Side-chain replacements in a nanobody against a SprT-like protein

The target was a SprT-like domain-containing protein. Its site combined several helices with a strand and the adjoining loop, and the binder was a nanobody.

Target sequence: MLYLETTGYNYSQRRCEDIVLWFVAKYLPRHKLDITVNHRGLLREGVYGWCTVQDCDHRPRAFEIELHNRMDPILYTQTLLHELWHVYQHVKGNLKDKGSKRFWKGTDYSLADYSNQPWELEAMEMEIKLYHCYIGLGPESHGKGTPFPNRLTSS

Starting nanobody: QVQLQESGGGLVQAGGSLRLSCAASGSLSDYLGMGWYRQAPGKEREFVATILSNGKTLYADSVKGRFTISRDNAKNTVYLQMNSLKPEDTAVYYCAVRGPGPGGKYGRMIYWGQGTQVTVSS

All structures and binding outcomes here were computer predictions, not measurements. Residues are numbered sequentially along each chain, without an antibody numbering scheme. Every replacement was made in the binder, and each variant was compared with the parent sequence, meaning the best design up to that point.

R108L changed a CDR3 arginine that formed salt bridges with target E83 and E120, hydrogen-bonded to H86 and the G49 backbone, and lay against V47. Bearing this replacement, the binder was predicted to bind more strongly, and it became the parent sequence. L108 rested on target H82 and made backbone hydrogen bonds with Y48 and G49, while binder R98 gained a hydrogen bond to target T79 and binder P100 met target Y114. Pairing with the strand, together with these added contacts, apparently outweighed the lost salt bridges.

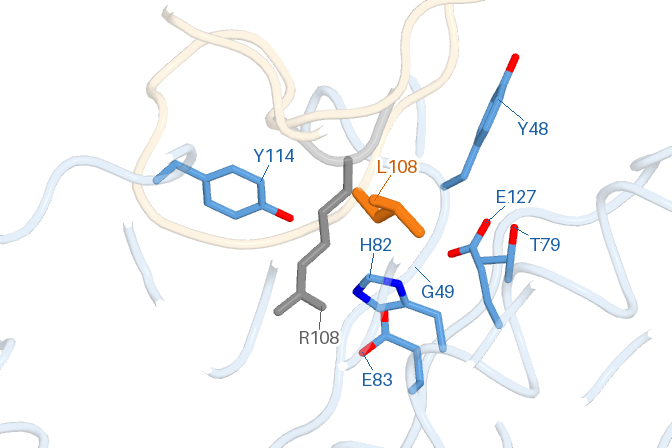
R108L is shown with the old side chain gray, the new one orange and target residues, including Y48, G49 and H82, blue. Throughout, dashed lines are the polar contacts of just the one model drawn; only those that persist from model to model count as bonds in the text.

G107S/I110T altered a glycine whose backbone hydrogen-bonded to target Y114 and an isoleucine touching target Y48 and L75. Predicted binding was stronger, and both replacements were carried forward. S107 kept the backbone bond and added contacts with target V47 and W50, while T110 retained only Y48. The serine may have filled a small gap, though neither change was tested alone.

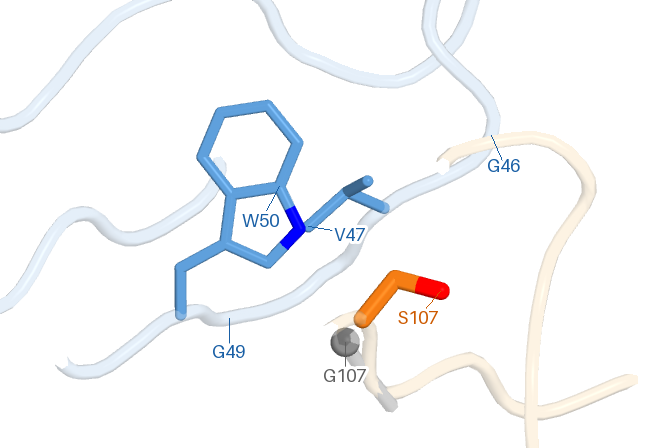
G107S is shown with target G46, V47, G49 and W50.

R98L replaced a CDR3 arginine that hydrogen-bonded to target T79, lay along M124 and formed a salt bridge with E127. This variant was expected to bind far less strongly. It could not be placed on the target with confidence, so the explanation is an inference: leucine lacks the reach and charge to link those polar partners.

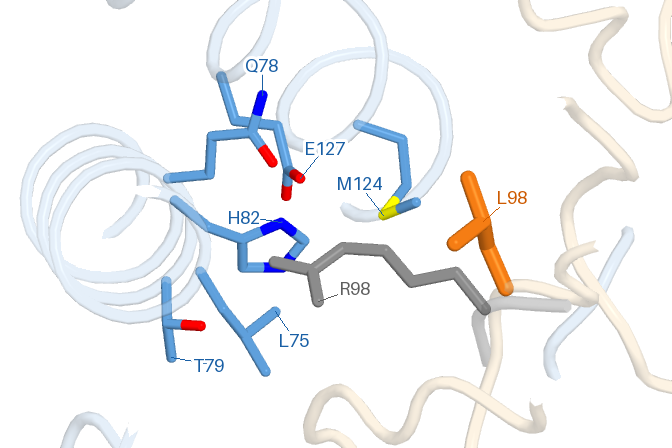
R98L is shown with target T79, M124 and E127.

K105R/L108A changed a CDR3 lysine that grazed target Y114 and Q117, and the leucine that paired with the target strand and touched H82. With these swapped in, the binder ended up much weaker in the prediction. A108 contacted target Y114 instead of the strand and H82, and binder R98 and G103 lost hydrogen bonds. Alanine may have been too small to keep the loop seated, although K105R could have contributed.

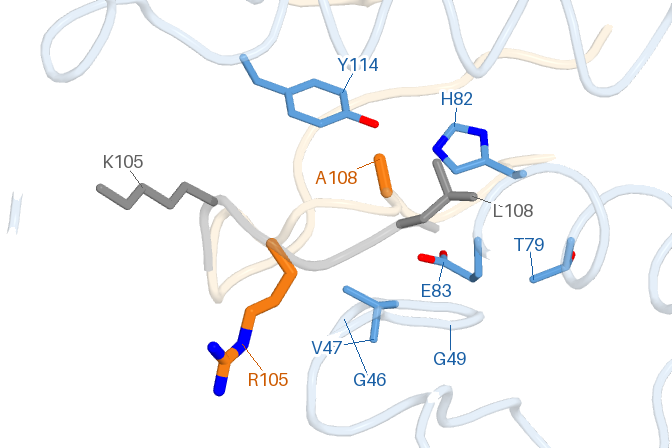
K105R/L108A is shown with target V47, G49, H82 and Y114.

G99T/G103E replaced two CDR3 glycines, the first just reaching target Y114 and the second sharing a backbone hydrogen bond with target E45. With this pair, the binder was computed to bind far less strongly. Neither new residue held a lasting contact, binder S107 lost its bond to target Y114, and binder Y106 now met target H86, L95 and W119. The loop seemed to have rearranged, perhaps because it needed the flexibility of one or both glycines.

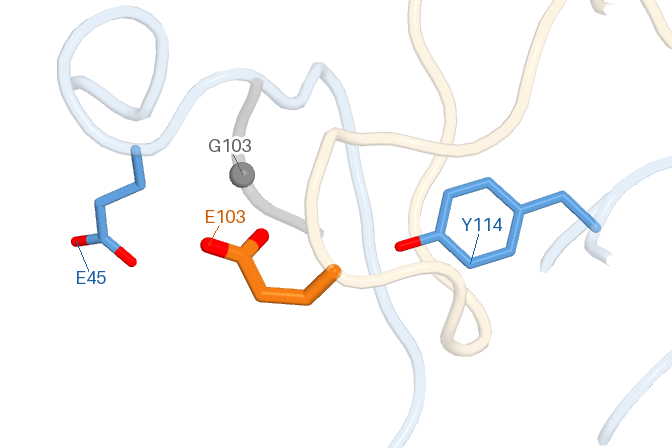
G103E is shown with target E45 and Y114, with the old binder overlaid on the new pose.

G103S changed only the glycine bonded to target E45. Modelled binding was about the same, and the parent sequence was retained. Serine also hydrogen-bonded to the E45 backbone, which suggested that a small polar residue could substitute here.

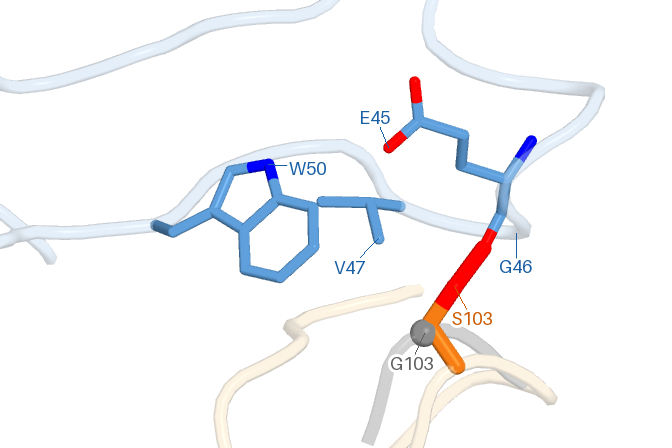
G103S is shown with target E45, G46, V47 and W50.

M34S/M109F replaced a CDR1 methionine with no stable target contact and a CDR3 methionine lying against target L43, V47 and Y48. The variant was predicted to bind more strongly and became the parent sequence. F109 kept those partners and added G46, while S34 remained out of contact. Binder E44 also reached target P73, and binder L108 reached target T79. An aromatic ring plausibly covered the nonpolar patch better, but an indirect effect of M34S could not be excluded.

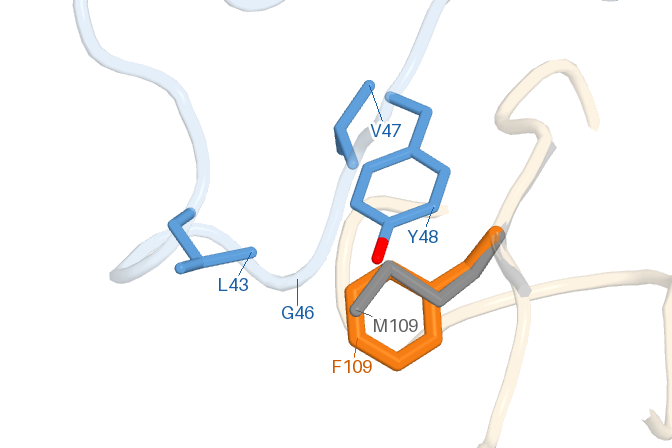
M109F is shown with target L43, G46, V47 and Y48.

G103L/L108P altered the glycine bonded to target E45 and the leucine that paired with target Y48 and G49 and touched T79 and H82. The result was a much weaker predicted binder. L103 leaned on E45 without the hydrogen bond, and P108 kept Y48 and H82 but lost G49 and T79. Proline has no backbone NH to donate, which may explain the incomplete strand pairing, though either replacement could have been costly.

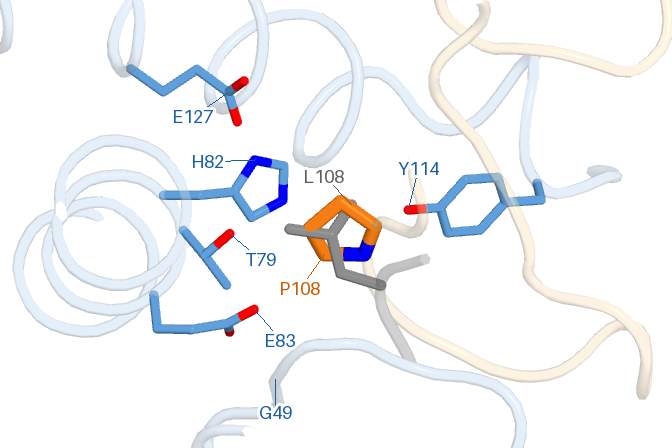
L108P is shown with target G49, T79 and H82.

L58I changed a CDR2 leucine resting on target E125, I128 and S154. Bearing isoleucine, the binder had essentially unchanged predicted strength, and the change was not kept. I58 still touched E125 and I128, so a similar nonpolar bulk seemed sufficient.

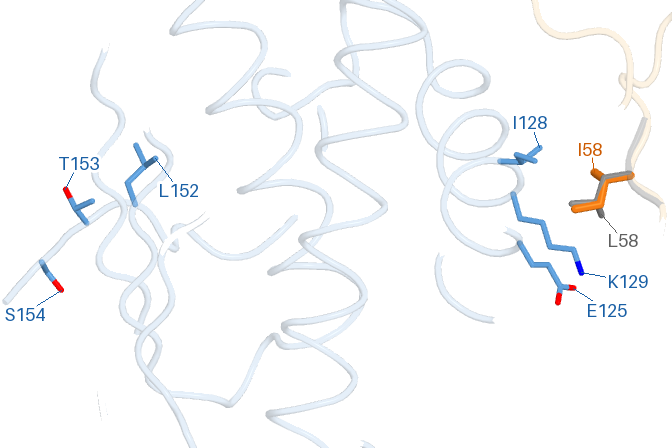
L58I is shown with target E125, I128 and S154.

K56N removed a CDR2 lysine that formed a salt bridge with target E125 but also sat near the positive K129. Computed binding stayed about level, and the parent sequence stood. N56 only brushed target E125 and S155. Losing an attraction and a repulsion together may have left little net change.

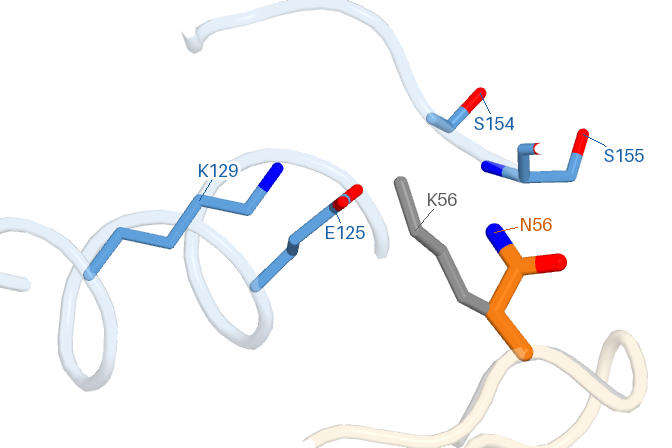
K56N is shown with target E125, K129 and S155.

L52Y/T57N replaced a CDR2 leucine lying on target M124 and E125 and a threonine that skimmed target S155. This variant was expected to bind less strongly. Y52 kept the same partners and N57 had no consistent contact, but binder Y37, R45 and L58 lost packing against target Q78, I74 and E125, respectively. The larger tyrosine may have nudged the binder aside, although its effect was not isolated.

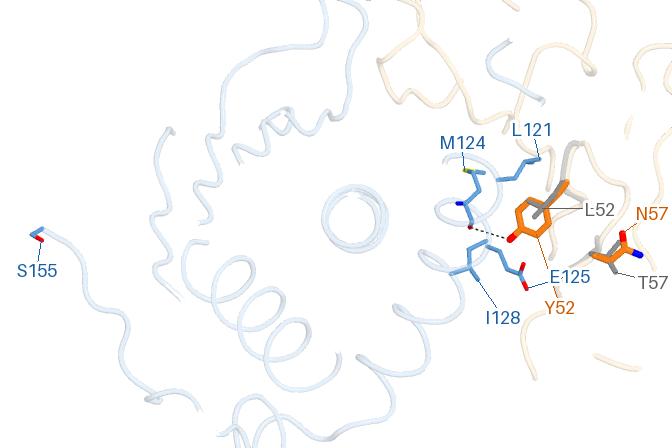
L52Y/T57N is shown with target M124, E125 and S155.

L32K/N54F changed a CDR1 leucine nestled among target Y114, E120, L121 and M124, and a CDR2 asparagine in marginal contact with L121. Swapping these in left the binder far weaker in the prediction, and no reliable bound arrangement emerged. Burying a charge in a largely nonpolar patch was one plausible cause, and crowding by phenylalanine was another.

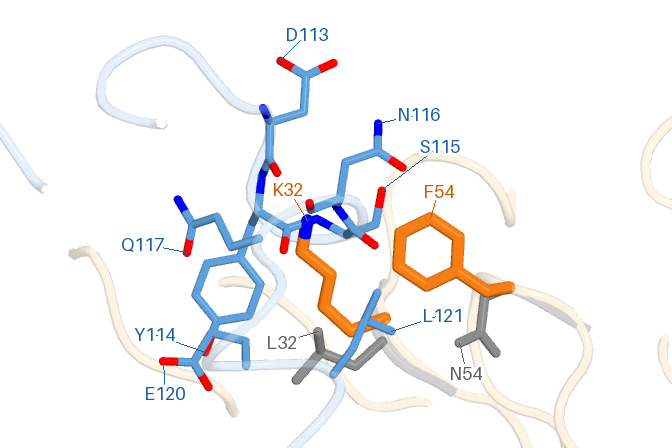
L32K/N54F is shown overlaid on the earlier design's pose, with target Y114, E120 and L121.

L58Q/R98H altered the leucine on target E125, I128 and S154 and the arginine spanning target T79, M124 and E127. With both replacements, the binder was predicted to bind less strongly. Q58 still touched E125 and I128 and added a hydrogen bond to the E125 backbone, whereas H98 kept only M124. Loss of the arginine's polar contacts would fit the R98L result, though glutamine may have shared the cost.

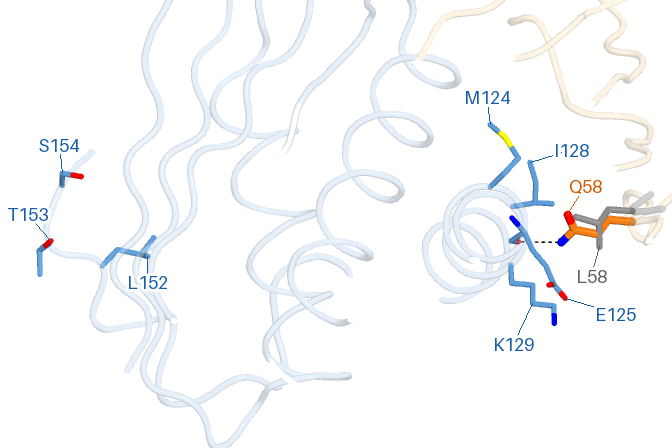
L58Q is shown with target E125, I128 and S154.

T57K/P100V replaced the threonine at the edge of target S155 and a CDR3 proline against target Y114. Predicted binding was about the same, and neither change was adopted. V100 preserved the Y114 contact and K57 found no regular partner, suggesting some latitude at both positions.

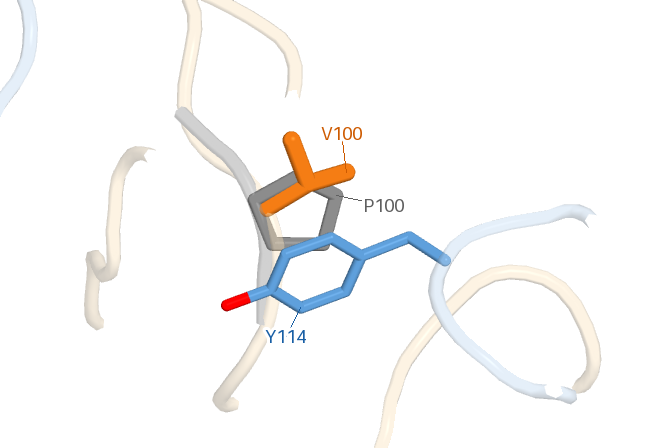
P100V is shown with target Y114.

S29P/L58P changed a CDR1 serine whose backbone hydrogen-bonded to target S115, and the leucine on target E125, I128 and S154. The variant was computed to bind far less strongly. P29 lost its hold, P58 kept only I128, and binder D30 gained bonds to the target backbone but approached the like-charged target D113. Proline may have distorted either CDR.

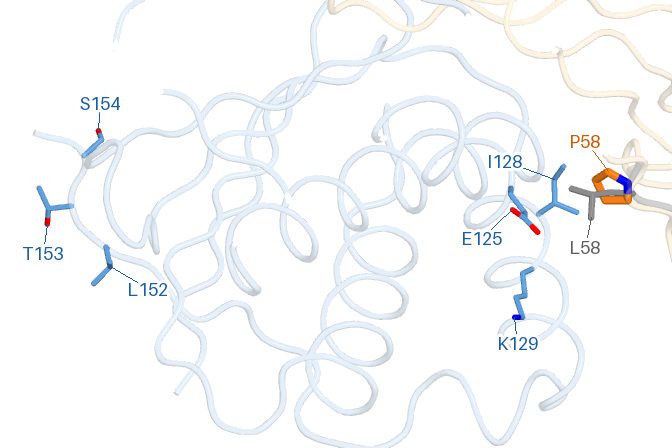
L58P is shown with target E125, I128 and S154.

D30T replaced a CDR1 aspartate that scarcely reached target S115. With threonine swapped in, the binder was predicted to bind much like the parent sequence, which was retained. T30 was equally peripheral, probably explaining why the lost charge mattered little.

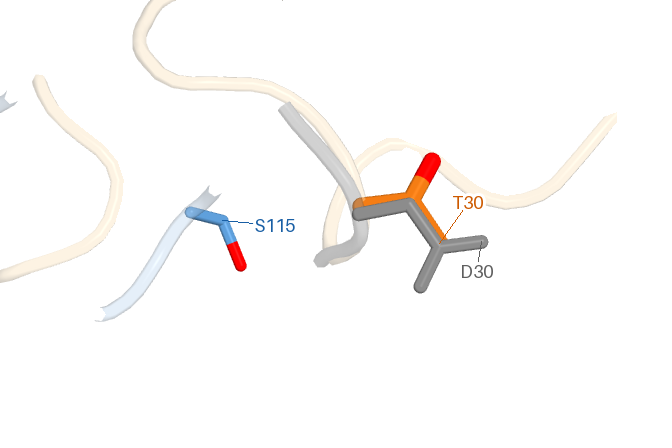
D30T is shown with target S115.

S29K/Y106F altered the serine bonded to target S115 and a CDR3 tyrosine now only loosely touching target G49, W50 and R102. Bearing this pair, the binder showed about the same modelled strength, and the pair was not kept. K29 preserved the backbone bond, and F106 settled against R102. A bond made through the backbone could presumably tolerate quite different side chains.

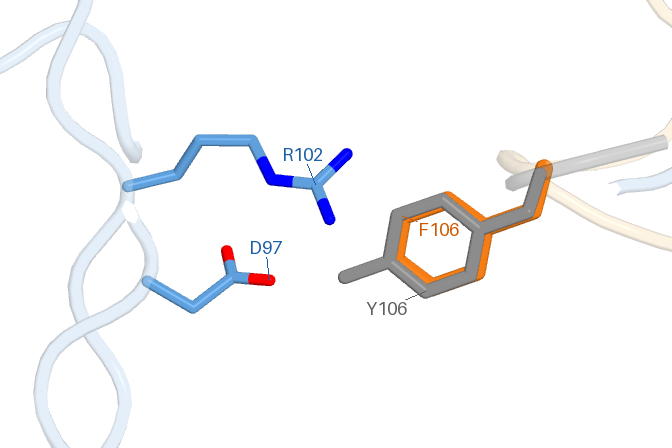
Y106F is shown with target D97 and R102.

L32F/L58A replaced the leucine among target Y114, E120, L121 and M124 and the leucine on target E125, I128 and S154. Predicted binding was much weaker. F32 lost Y114 and L121, A58 hardly reached I128, and binder framework residues Y37 and R45 lost packing. Too much bulk at 32, too little at 58, or both could have been responsible.

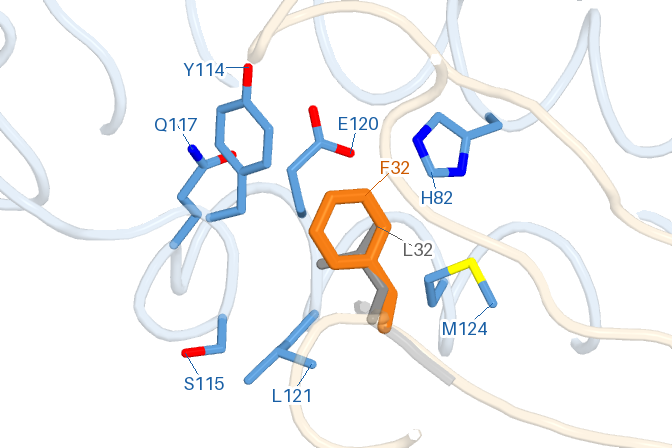
L32F is shown with target Y114, E120, L121 and M124.

The best design overall carried M34S/G107S/R108L/M109F/I110T. It was predicted to bind far more strongly than the starting nanobody, with a confidently modelled interface.

Final sequence: QVQLQESGGGLVQAGGSLRLSCAASGSLSDYLGSGWYRQAPGKEREFVATILSNGKTLYADSVKGRFTISRDNAKNTVYLQMNSLKPEDTAVYYCAVRGPGPGGKYSLFTYWGQGTQVTVSS

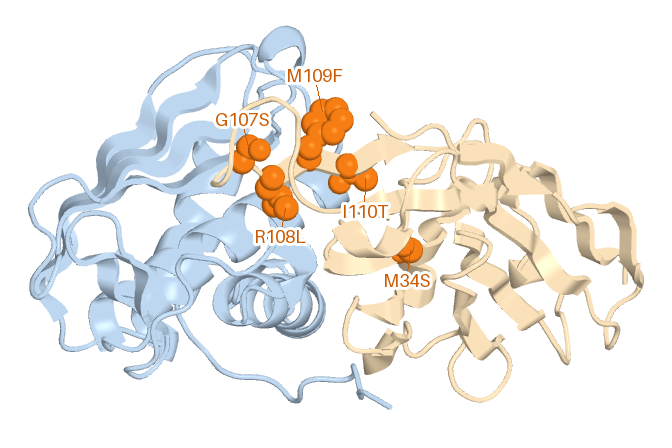
The final complex is shown with the target pale blue, the binder pale orange and the side chains that differ from the start as orange spheres.

Against this target, the predictions favored a CDR3 whose backbone paired with target Y48 and G49. Binder position 108 did better with leucine than with arginine, and position 98 did best with arginine, which reached target T79 and E127. A serine at 107 beside target V47 and W50, and an aromatic ring at 109 over target L43, V47 and Y48, also belonged to improved designs, although each arrived with a second replacement.

Along the target helices around M124 and I128, the predictions favored medium-sized aliphatic side chains: leucine at binder positions 32 and 52, and leucine or isoleucine at 58. Binder positions 30, 56 and 103 tolerated small polar replacements. The clearest change to avoid was leucine at 98. Paired replacements also argued, less directly, against charge or extra bulk at 32, tyrosine at 52, alanine or proline at 58 or 108, proline at 29, and bulkier residues in place of the glycines at 99 and 103.